The target was a DUF5348 domain-containing protein from Bacillaceae, possibly a single domain of it, with the sequence: MKHEWFPMSYHKEYGCWLLVKDDCGYPMHCGESFLLCIDGDRGVPCRLELGRQWYVVVGSEGVKLNLRTNEIYNIAI

The starting binder was a nanobody (VHH) of 115 residues: QLQLVESGGGLVQAGGSMRLSCAASRNSAIARMGWHRQAPGKQRELVAKIVLLLITYADSVKGRFTISRDNTKNTVYLQMNSLKVEDTAVYYCAARYIGSKELYWGQGTQVTVSS

Backbone model:
């Protein structure tokens, strides 16, 4: 299994998460699905959402995991 | 349009230090800011860049130059220490909007290092 992982980082002033690809930053929107890297080349399917804070909804069971805006996450789209 | 204004250039003796600043327009959604330089008769080359939290330096400046960003002011800085004559160039600020592949350039500021 081979994924191309990209950093996803929060832009505080713009108020959204950005996918960093090829020296560019692309906005991530609520409802967008991706793989969130957990270990090496392994990821979990999830969906980005905003409630009182940013979180992802993981898997078919819909587990909510809060995102930390000062952390870089690796994702595959 | 994104507007970039460089400042801080000038004449400095070898071994000295200099700090460049680049301010972007206040209503900007900038994903990437960085510095390039062009010496006479040479191609423009990357010096340092910040893409969100990710910093990259050219090998020729590692350990001597430091790029930093004040997110509250949309301003990027280049601290240049242990300057060498070969660092003489026009230094350009370059930035890219969120969601865009277009790279915007400042007008450049001359840095001259004399021996």

The site on the target comprised strand residues Pro7, Ser9 to His11, Leu18, Val20 and Cys24 to Pro27, together with loop residues Glu13, Tyr14, Asp22, Asp23, Thr69, Asn70 and Ile72. Numbering runs sequentially along each chain and follows no antibody scheme. All substitutions were in the binder's three variable loops, CDR1 to CDR3. The structures and binding effects were computed rather than measured, and may be mistaken.

## Mutant 1: Leu52Ile

Leu52Ile, in CDR2, was predicted to strengthen binding greatly. The starting nanobody could not be placed reliably on the target, whereas the mutant settled with Ile52 against target Ser9, His11 and Leu18. Leucine and isoleucine are isomers, so the gain probably came from shape: branching nearer the backbone may suit this strand surface. Ile52 was carried forward.

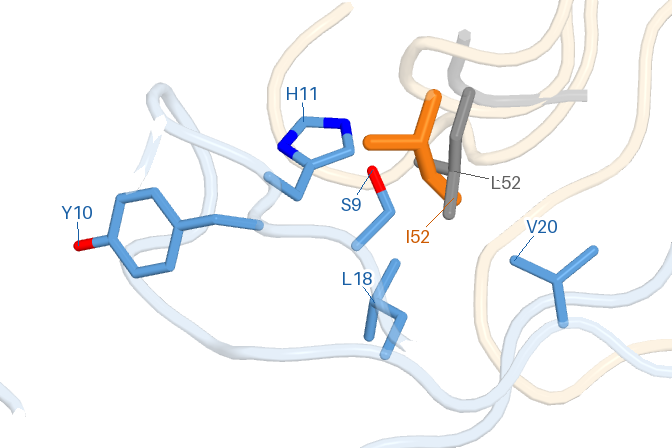
Leu52Ile beside target Ser9, His11 and Leu18, with the old side chain in gray, the new one in orange and target residues in blue. Here and below, any dashes link polar atoms that lie close in one sampled model; the text counts only contacts that most of the models share.

## Mutant 2: Ala31Val/Ile52Leu/Leu53Gln

With Ala31Val/Ile52Leu/Leu53Gln, predicted binding was weaker than for mutant 1. Val31 met target Gly25 more fully than alanine had, and Leu52 had the same partners as isoleucine. Gln53 kept contact with target Ile72 but exchanged Asn70 for a hydrogen bond to Ser9. Binder Val51 and Leu54 both lost target Val20. The return to Leu52 was a plausible cause, although the three effects could not be separated.

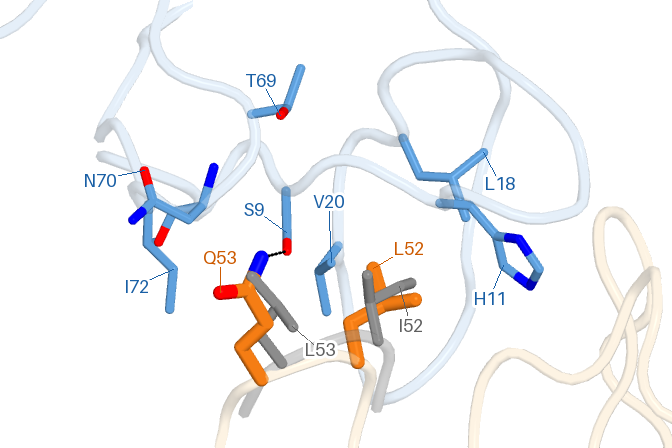
Ile52Leu and Leu53Gln with target Ser9, His11, Leu18, Asn70 and Ile72.

## Mutant 3: Ser28Leu/Leu53Tyr/Lys101Glu

Ser28Leu/Leu53Tyr/Lys101Glu, one substitution in each CDR, was predicted to be very damaging. Previously, Ser28 had grazed target His11, Glu13 and Tyr14, Leu53 had rested on target Asn70 and Ile72, and Lys101 on target Cys24. The mutant had no dependable bound structure, leaving it unclear whether added bulk or the charge reversal was responsible.

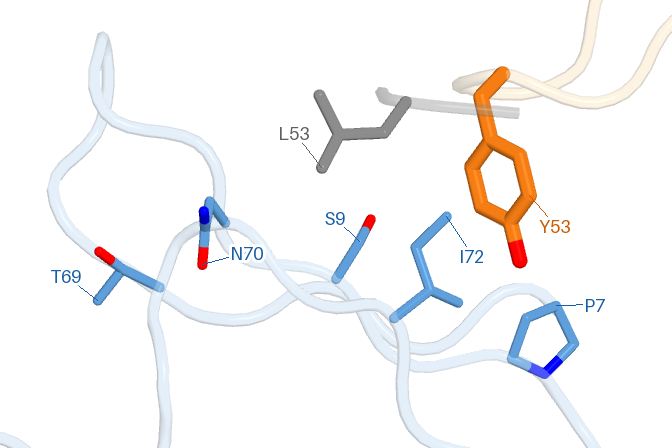
Leu53Tyr near target Pro7, Ser9, Thr69, Asn70 and Ile72.

## Mutant 4: Asn27Tyr/Arg32Lys/Ser100Thr

Asn27Tyr/Arg32Lys/Ser100Thr was predicted to be harmless, without being helpful. Lys32 formed a salt bridge with target Asp23, which arginine had only brushed. Tyr27 lost asparagine's faint contacts with target His11 and Glu13, and Thr100, like serine, hardly reached target Cys24. An exposed salt bridge often yields little because both charges must shed water, which may have applied here. Mutant 1 remained the best design so far.

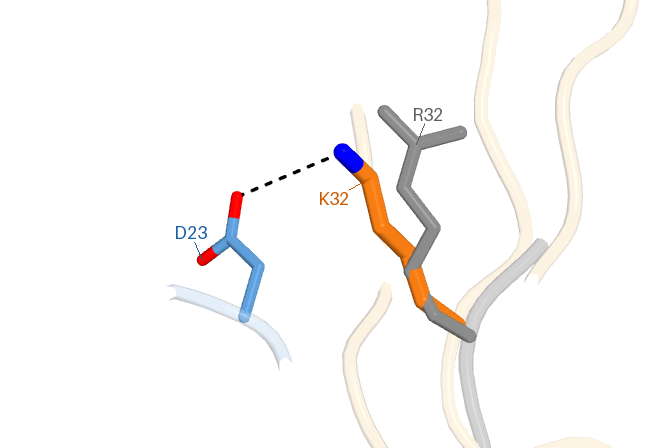
Arg32Lys next to target Asp23.

## Mutant 5: Val51Ala

Val51Ala was expected to reduce affinity sharply. Val51, in CDR2, had lain against target Val20 and Asp23, and with alanine there the nanobody no longer adopted a well-defined position. So large an effect from removing two methyl groups suggested that valine filled an important space.

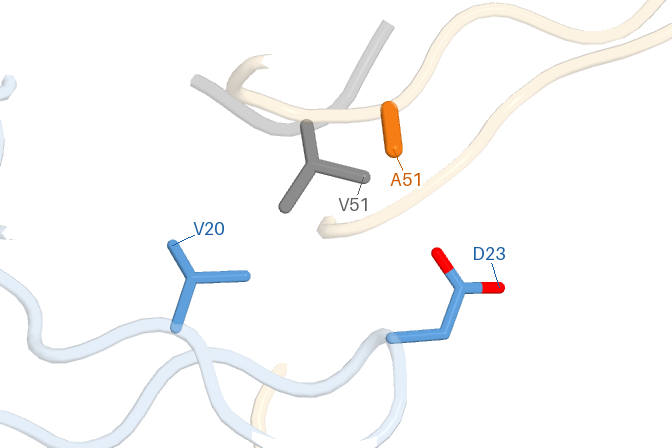
Val51Ala with target Val20 and Asp23.

## Mutant 6: Arg32Tyr

Predicted binding was stronger after Arg32Tyr in CDR1. Arginine had scarcely met target Asp23 despite their opposite charges, but tyrosine packed against it. A rigid ring may have offered a steadier surface than a flexible arginine or lysine. This mutant, carrying Tyr32 and Ile52, became the best design so far.

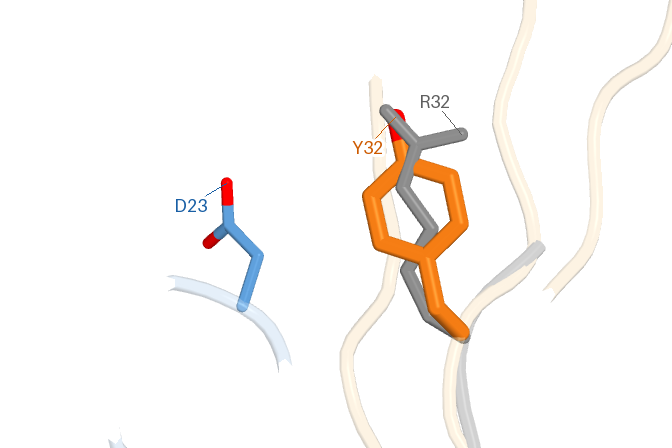
Arg32Tyr alongside target Asp23.

## Mutant 7: Val51Arg

Val51Arg was predicted to weaken binding greatly relative to mutant 6. Valine's contacts with target Val20 and Asp23 gave way to an uncertain placement of the whole binder. Arginine could in principle pair with the aspartate, but it was probably too long and polar for this space. Together with Val51Ala, the result implied a narrow tolerance for size.

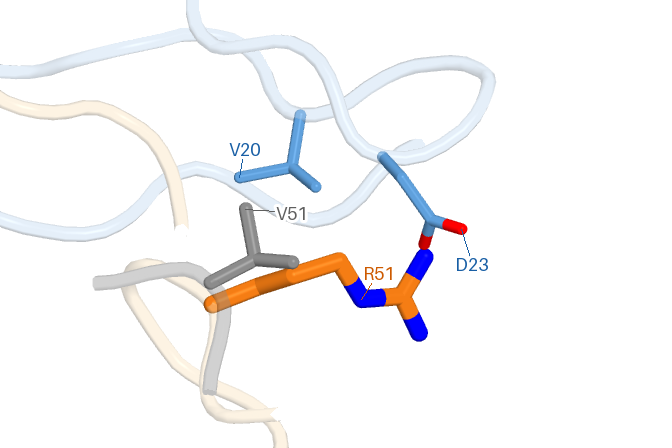
Val51Arg, superimposed on the earlier design's pose, with target Val20 and Asp23.

## Mutant 8: Ser28Lys/Leu53Lys/Arg96Leu

The combination Ser28Lys/Leu53Lys/Arg96Leu was predicted to be very harmful, and it produced no reliable complex. Ser28 had been peripheral, but Leu53 had contacted target Asn70 and Ile72, and Arg96 had hydrogen-bonded to the backbone of target Asp23 while leaning on Cys24. A leucine side chain cannot donate that bond, although either new lysine might also have contributed.

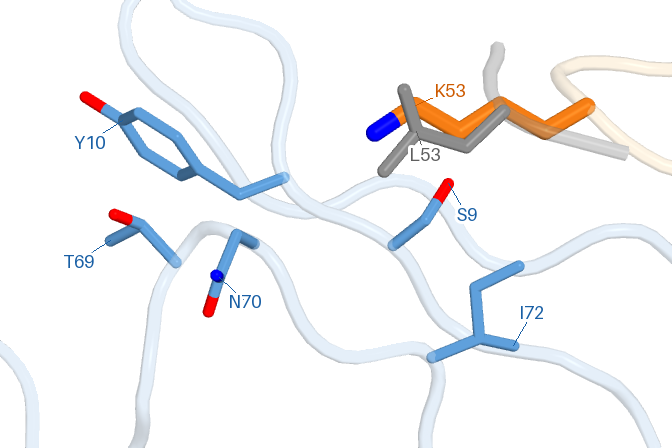
Leu53Lys among target Ser9, Tyr10, Thr69, Asn70 and Ile72.

## Mutant 9: Gly99Leu

Gly99Leu, in CDR3, was expected to reduce affinity. The main-chain hydrogen bond to target Gly25 survived, and leucine added packing against target Tyr26 and Pro27, so the contacts did not explain the loss. Glycine can adopt backbone angles that strain other residues, and the loop may have needed that freedom.

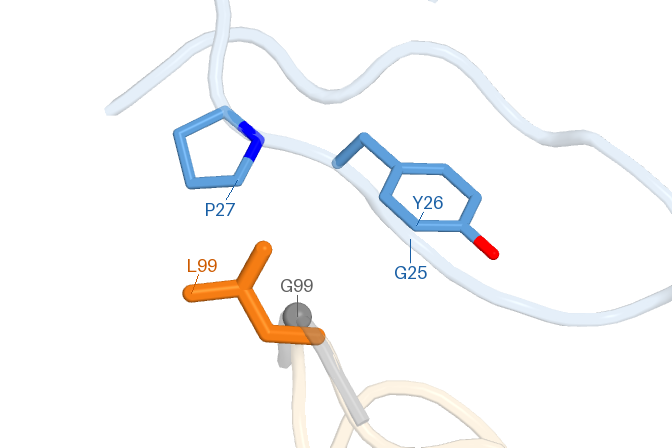
Gly99Leu beside target Gly25, Tyr26 and Pro27.

## Mutant 10: Ile30Asp

Predicted binding was much weaker with Ile30Asp. Both residues hydrogen-bonded to target His11 through their backbone, so direct contacts offered no explanation. The hydrophobic isoleucine may instead have supported CDR1 from within the nanobody, a role for which a charged aspartate is poorly suited.

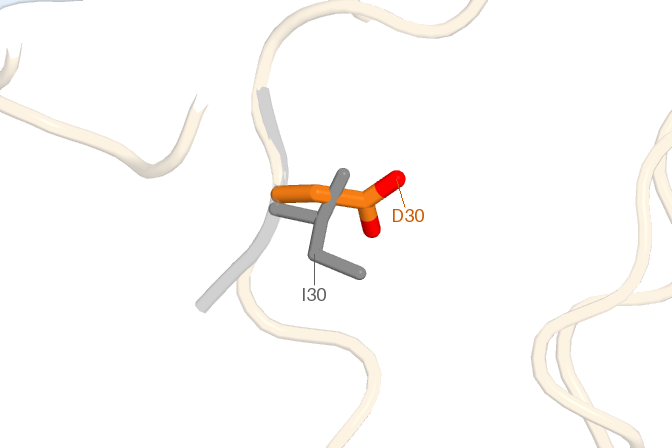
Ile30Asp in the binder, with no target residue near enough to be drawn.

## Mutant 11: Ile52Asn

Ile52Asn was predicted to be tolerated, leaving binding about the same. Asparagine still packed against target His11 and Leu18, and it hydrogen-bonded to the Ser9 side chain and the backbone of Ser9 and Tyr10. Binder Leu53 meanwhile traded target Asn70 for Ser9. Polar bonds apparently compensated for the loss of a hydrophobic side chain, but with no net gain Ile52 was retained.

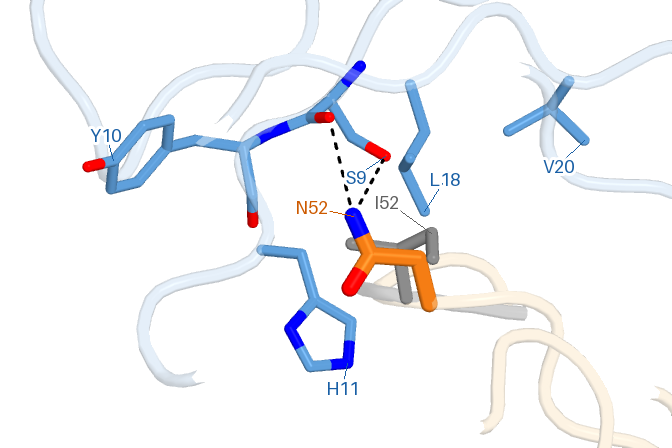
Ile52Asn with target Ser9, Tyr10, His11 and Leu18.

## Mutant 12: Lys49Asn/Leu54Val/Arg96Val

Lys49Asn/Leu54Val/Arg96Val was predicted to be severely damaging. Lys49 had formed a salt bridge with target Asp23, Arg96 had bonded to that residue's backbone, and Leu54 had covered target Pro7, Val20 and Ile72. With all three shortened, no clear binding mode emerged. Removing two partners of Asp23 was plausibly costly, but no single substitution could be blamed.

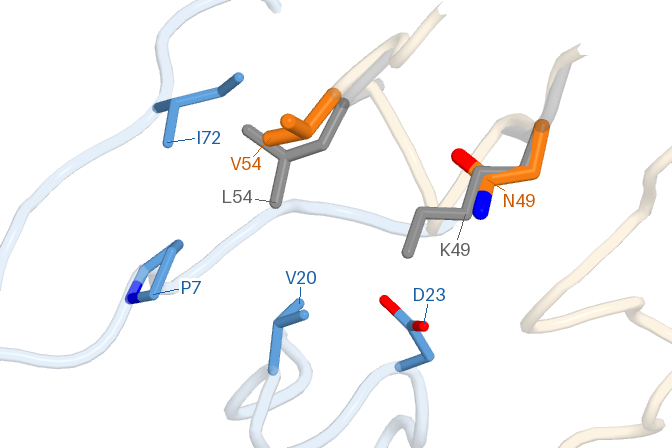
Leu54Val and Lys49Asn, overlaid on the earlier design's pose, with target Pro7, Val20, Asp23 and Ile72.

## Mutant 13: Ala29Val/Val51Thr/Gly99Leu

Ala29Val/Val51Thr/Gly99Leu was expected to reduce affinity greatly, and its position on the target was uncertain. The original residues had engaged target Tyr14 (Ala29), Val20 and Asp23 (Val51), and Gly25 (Gly99). Because Gly99Leu alone had cost less, the extra bulk at position 29, the polar hydroxyl at position 51, or both probably added to the harm.

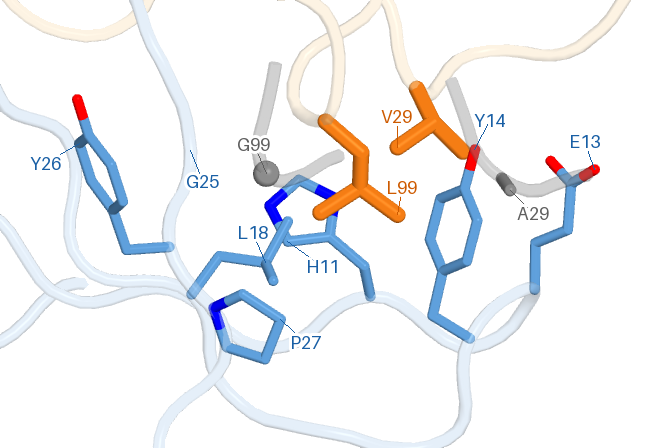
Gly99Leu and Ala29Val with target residues including Tyr14, Gly25, Tyr26 and Pro27.

## Mutant 14: Ile52Ser/Leu53Asn/Arg96Met

For Ile52Ser/Leu53Asn/Arg96Met, predicted binding was weaker. Ser52 and Asn53 each hydrogen-bonded to target Ser9 and the Tyr10 backbone, but position 52 lost its packing with target His11 and Leu18, and position 53 lost Asn70. Met96 stayed against target Cys24 without arginine's bond to Asp23. The new hydrogen bonds seemingly did not repay these combined losses.

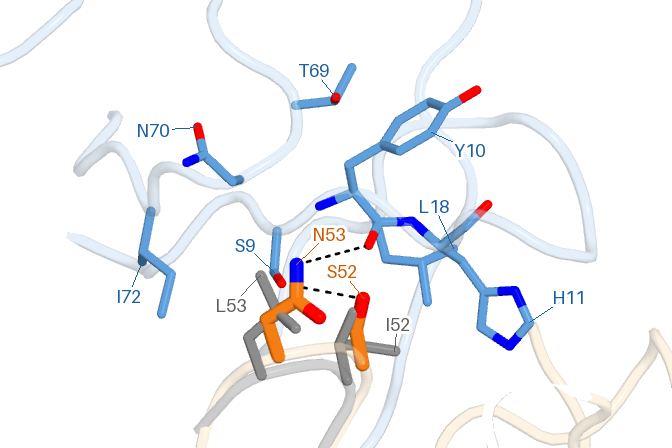
Ile52Ser and Leu53Asn near target Ser9, Tyr10, His11, Leu18, Asn70 and Ile72.

## Mutant 15: Ile52His

Ile52His was predicted to weaken binding severely. Histidine kept isoleucine's partners, added packing with target Tyr10, and hydrogen-bonded to target Ser9 and the Tyr10 backbone. Elsewhere, however, binder Ile30 lost its bond to target His11, while binder Leu53 and Leu54 lost target Asn70 and Ile72, respectively. The ring probably made room for itself by displacing its neighbours, so a local gain came at the expense of the wider interface.

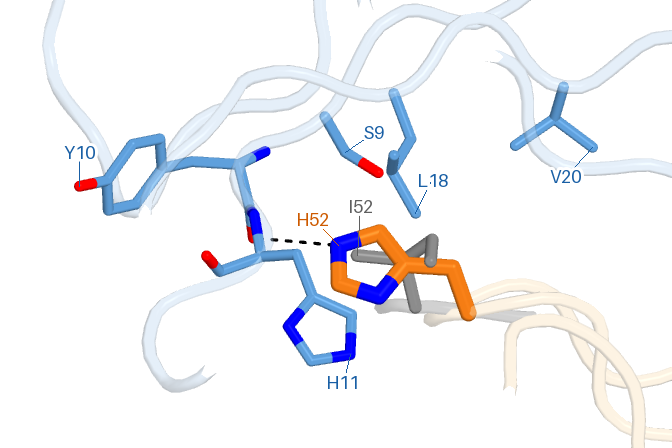
Ile52His beside target Ser9, Tyr10, His11 and Leu18.

## Mutant 16: Lys101Ser

Lys101Ser left predicted binding essentially unchanged. Lysine had rested on target Cys24, whereas serine only skimmed Cys24 and Tyr26. Neither that packing nor the positive charge seemed to matter much. The substitution was not kept, and mutant 6 remained the best design so far.

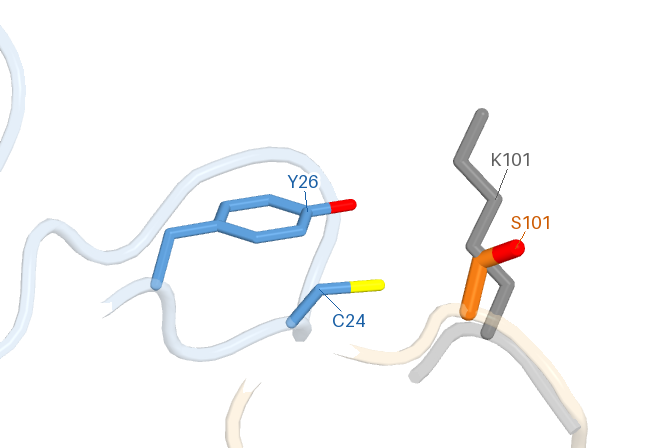
Lys101Ser with target Cys24 and Tyr26.

## Mutant 17: Ile98Leu

Ile98Leu, in CDR3, was predicted to be highly damaging. Ile98 had nestled among target His11, Tyr14, Leu18 and Pro27, but the leucine mutant could not be positioned with confidence. Since size and hydrophobicity hardly changed, this patch appeared to select for the branching pattern of isoleucine.

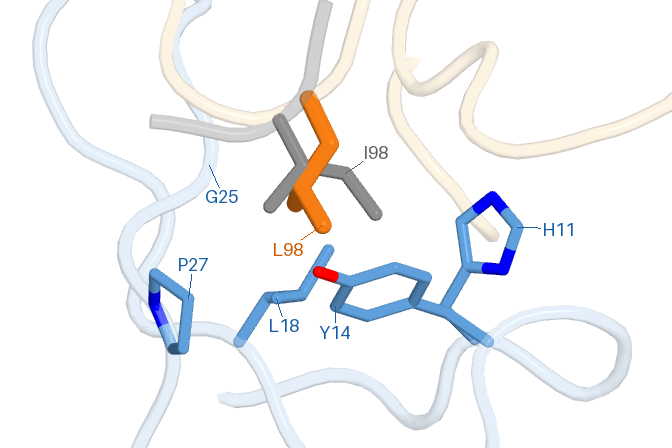
Ile98Leu among target His11, Tyr14, Leu18 and Pro27.

## Mutant 18: Ile52Val/Leu53Gln/Tyr97Phe

Ile52Val/Leu53Gln/Tyr97Phe was expected to enhance affinity. Val52 retained contact with target Ser9, His11 and Leu18 and added Tyr10. Gln53 replaced leucine's packing with hydrogen bonds to target Ser9 and the backbone of Tyr10 and Thr69. Neither residue at position 97 touched the target consistently, and binder Leu54 lost target Val20.

Gln53 had also appeared in the unfavorable mutant 2, next to Leu52, so its value may depend on a compact neighbour. No substitution was tested alone, and all three were carried forward in the new best design so far.

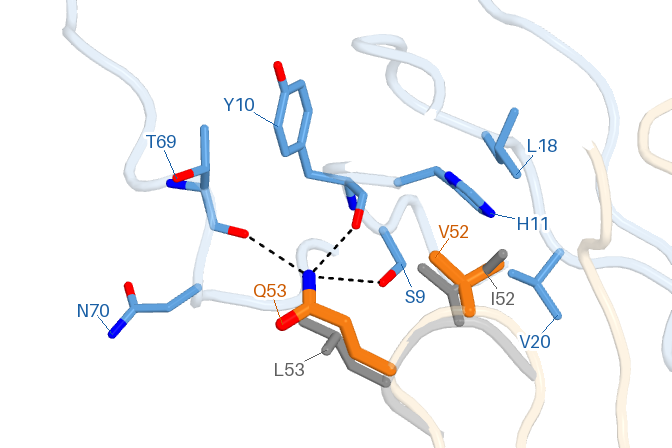
Ile52Val and Leu53Gln with target Ser9, Tyr10, His11, Leu18 and Thr69.

## Mutant 19: Ile98Tyr

Ile98Tyr made predicted binding much weaker than that of mutant 18. Tyrosine still reached target Tyr14, Leu18 and Pro27 but lost His11. A broad, flat ring presumably could not follow the contour that isoleucine matched, consistent with the sensitivity to shape seen with leucine.

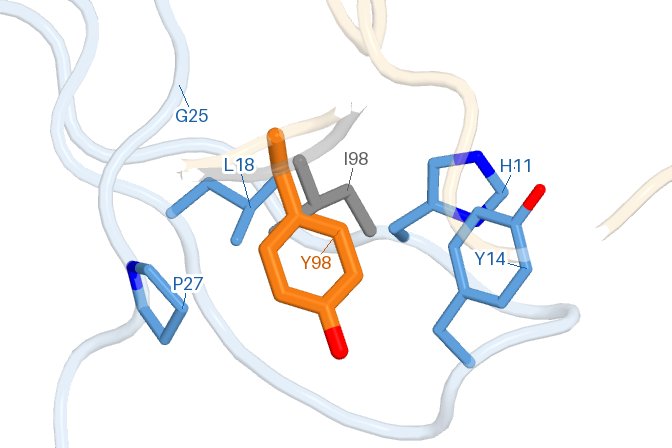
Ile98Tyr near target His11, Tyr14, Leu18 and Pro27.

## The final design and the target's preferences

The best design overall was mutant 18, which differed from the start by Arg32Tyr/Leu52Val/Leu53Gln/Tyr97Phe and was predicted to bind far more strongly, through a confidently modelled interface. Its sequence was: QLQLVESGGGLVQAGGSMRLSCAASRNSAIAYMGWHRQAPGKQRELVAKIVVQLITYADSVKGRFTISRDNTKNTVYLQMNSLKVEDTAVYYCAARFIGSKELYWGQGTQVTVSS

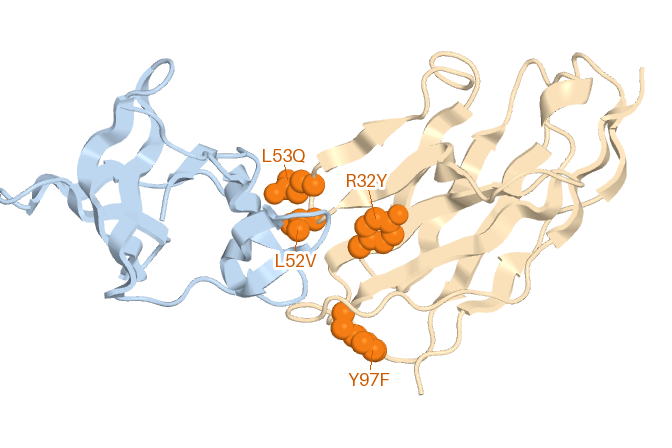
The final complex, with the target in pale blue, the binder in pale orange and side chains that differ from the start as orange spheres.

The predictions favored compact, β-branched side chains at the heart of the interface: binder Val51 against target Val20 and Asp23, and binder Ile98 among target His11, Tyr14, Leu18 and Pro27. Binder position 52, facing target Ser9, His11 and Leu18, suited isoleucine or, in the final combination, valine, and it tolerated asparagine. Beside Val52, Gln53 supplied hydrogen bonds to target Ser9, Tyr10 and Thr69, and Leu54 offered a hydrophobic surface to target Pro7 and Ile72.

Around target Asp23, the favored arrangement combined the binder's Tyr32 ring, Lys49 salt bridge and Arg96 hydrogen bond, although the last two were changed only alongside other residues. Binder Ile30 and Gly99 bonded through their backbones, yet their identities also mattered. Positions 27, 100 and 101 accepted some variation.

The predictions argued against shrinking or greatly enlarging binder Val51, placing leucine or histidine at position 52, introducing aspartate at 30, adding bulk at 99, and replacing Ile98, even with its isomer. On this target they favored a close match of shape over the simple addition of contacts.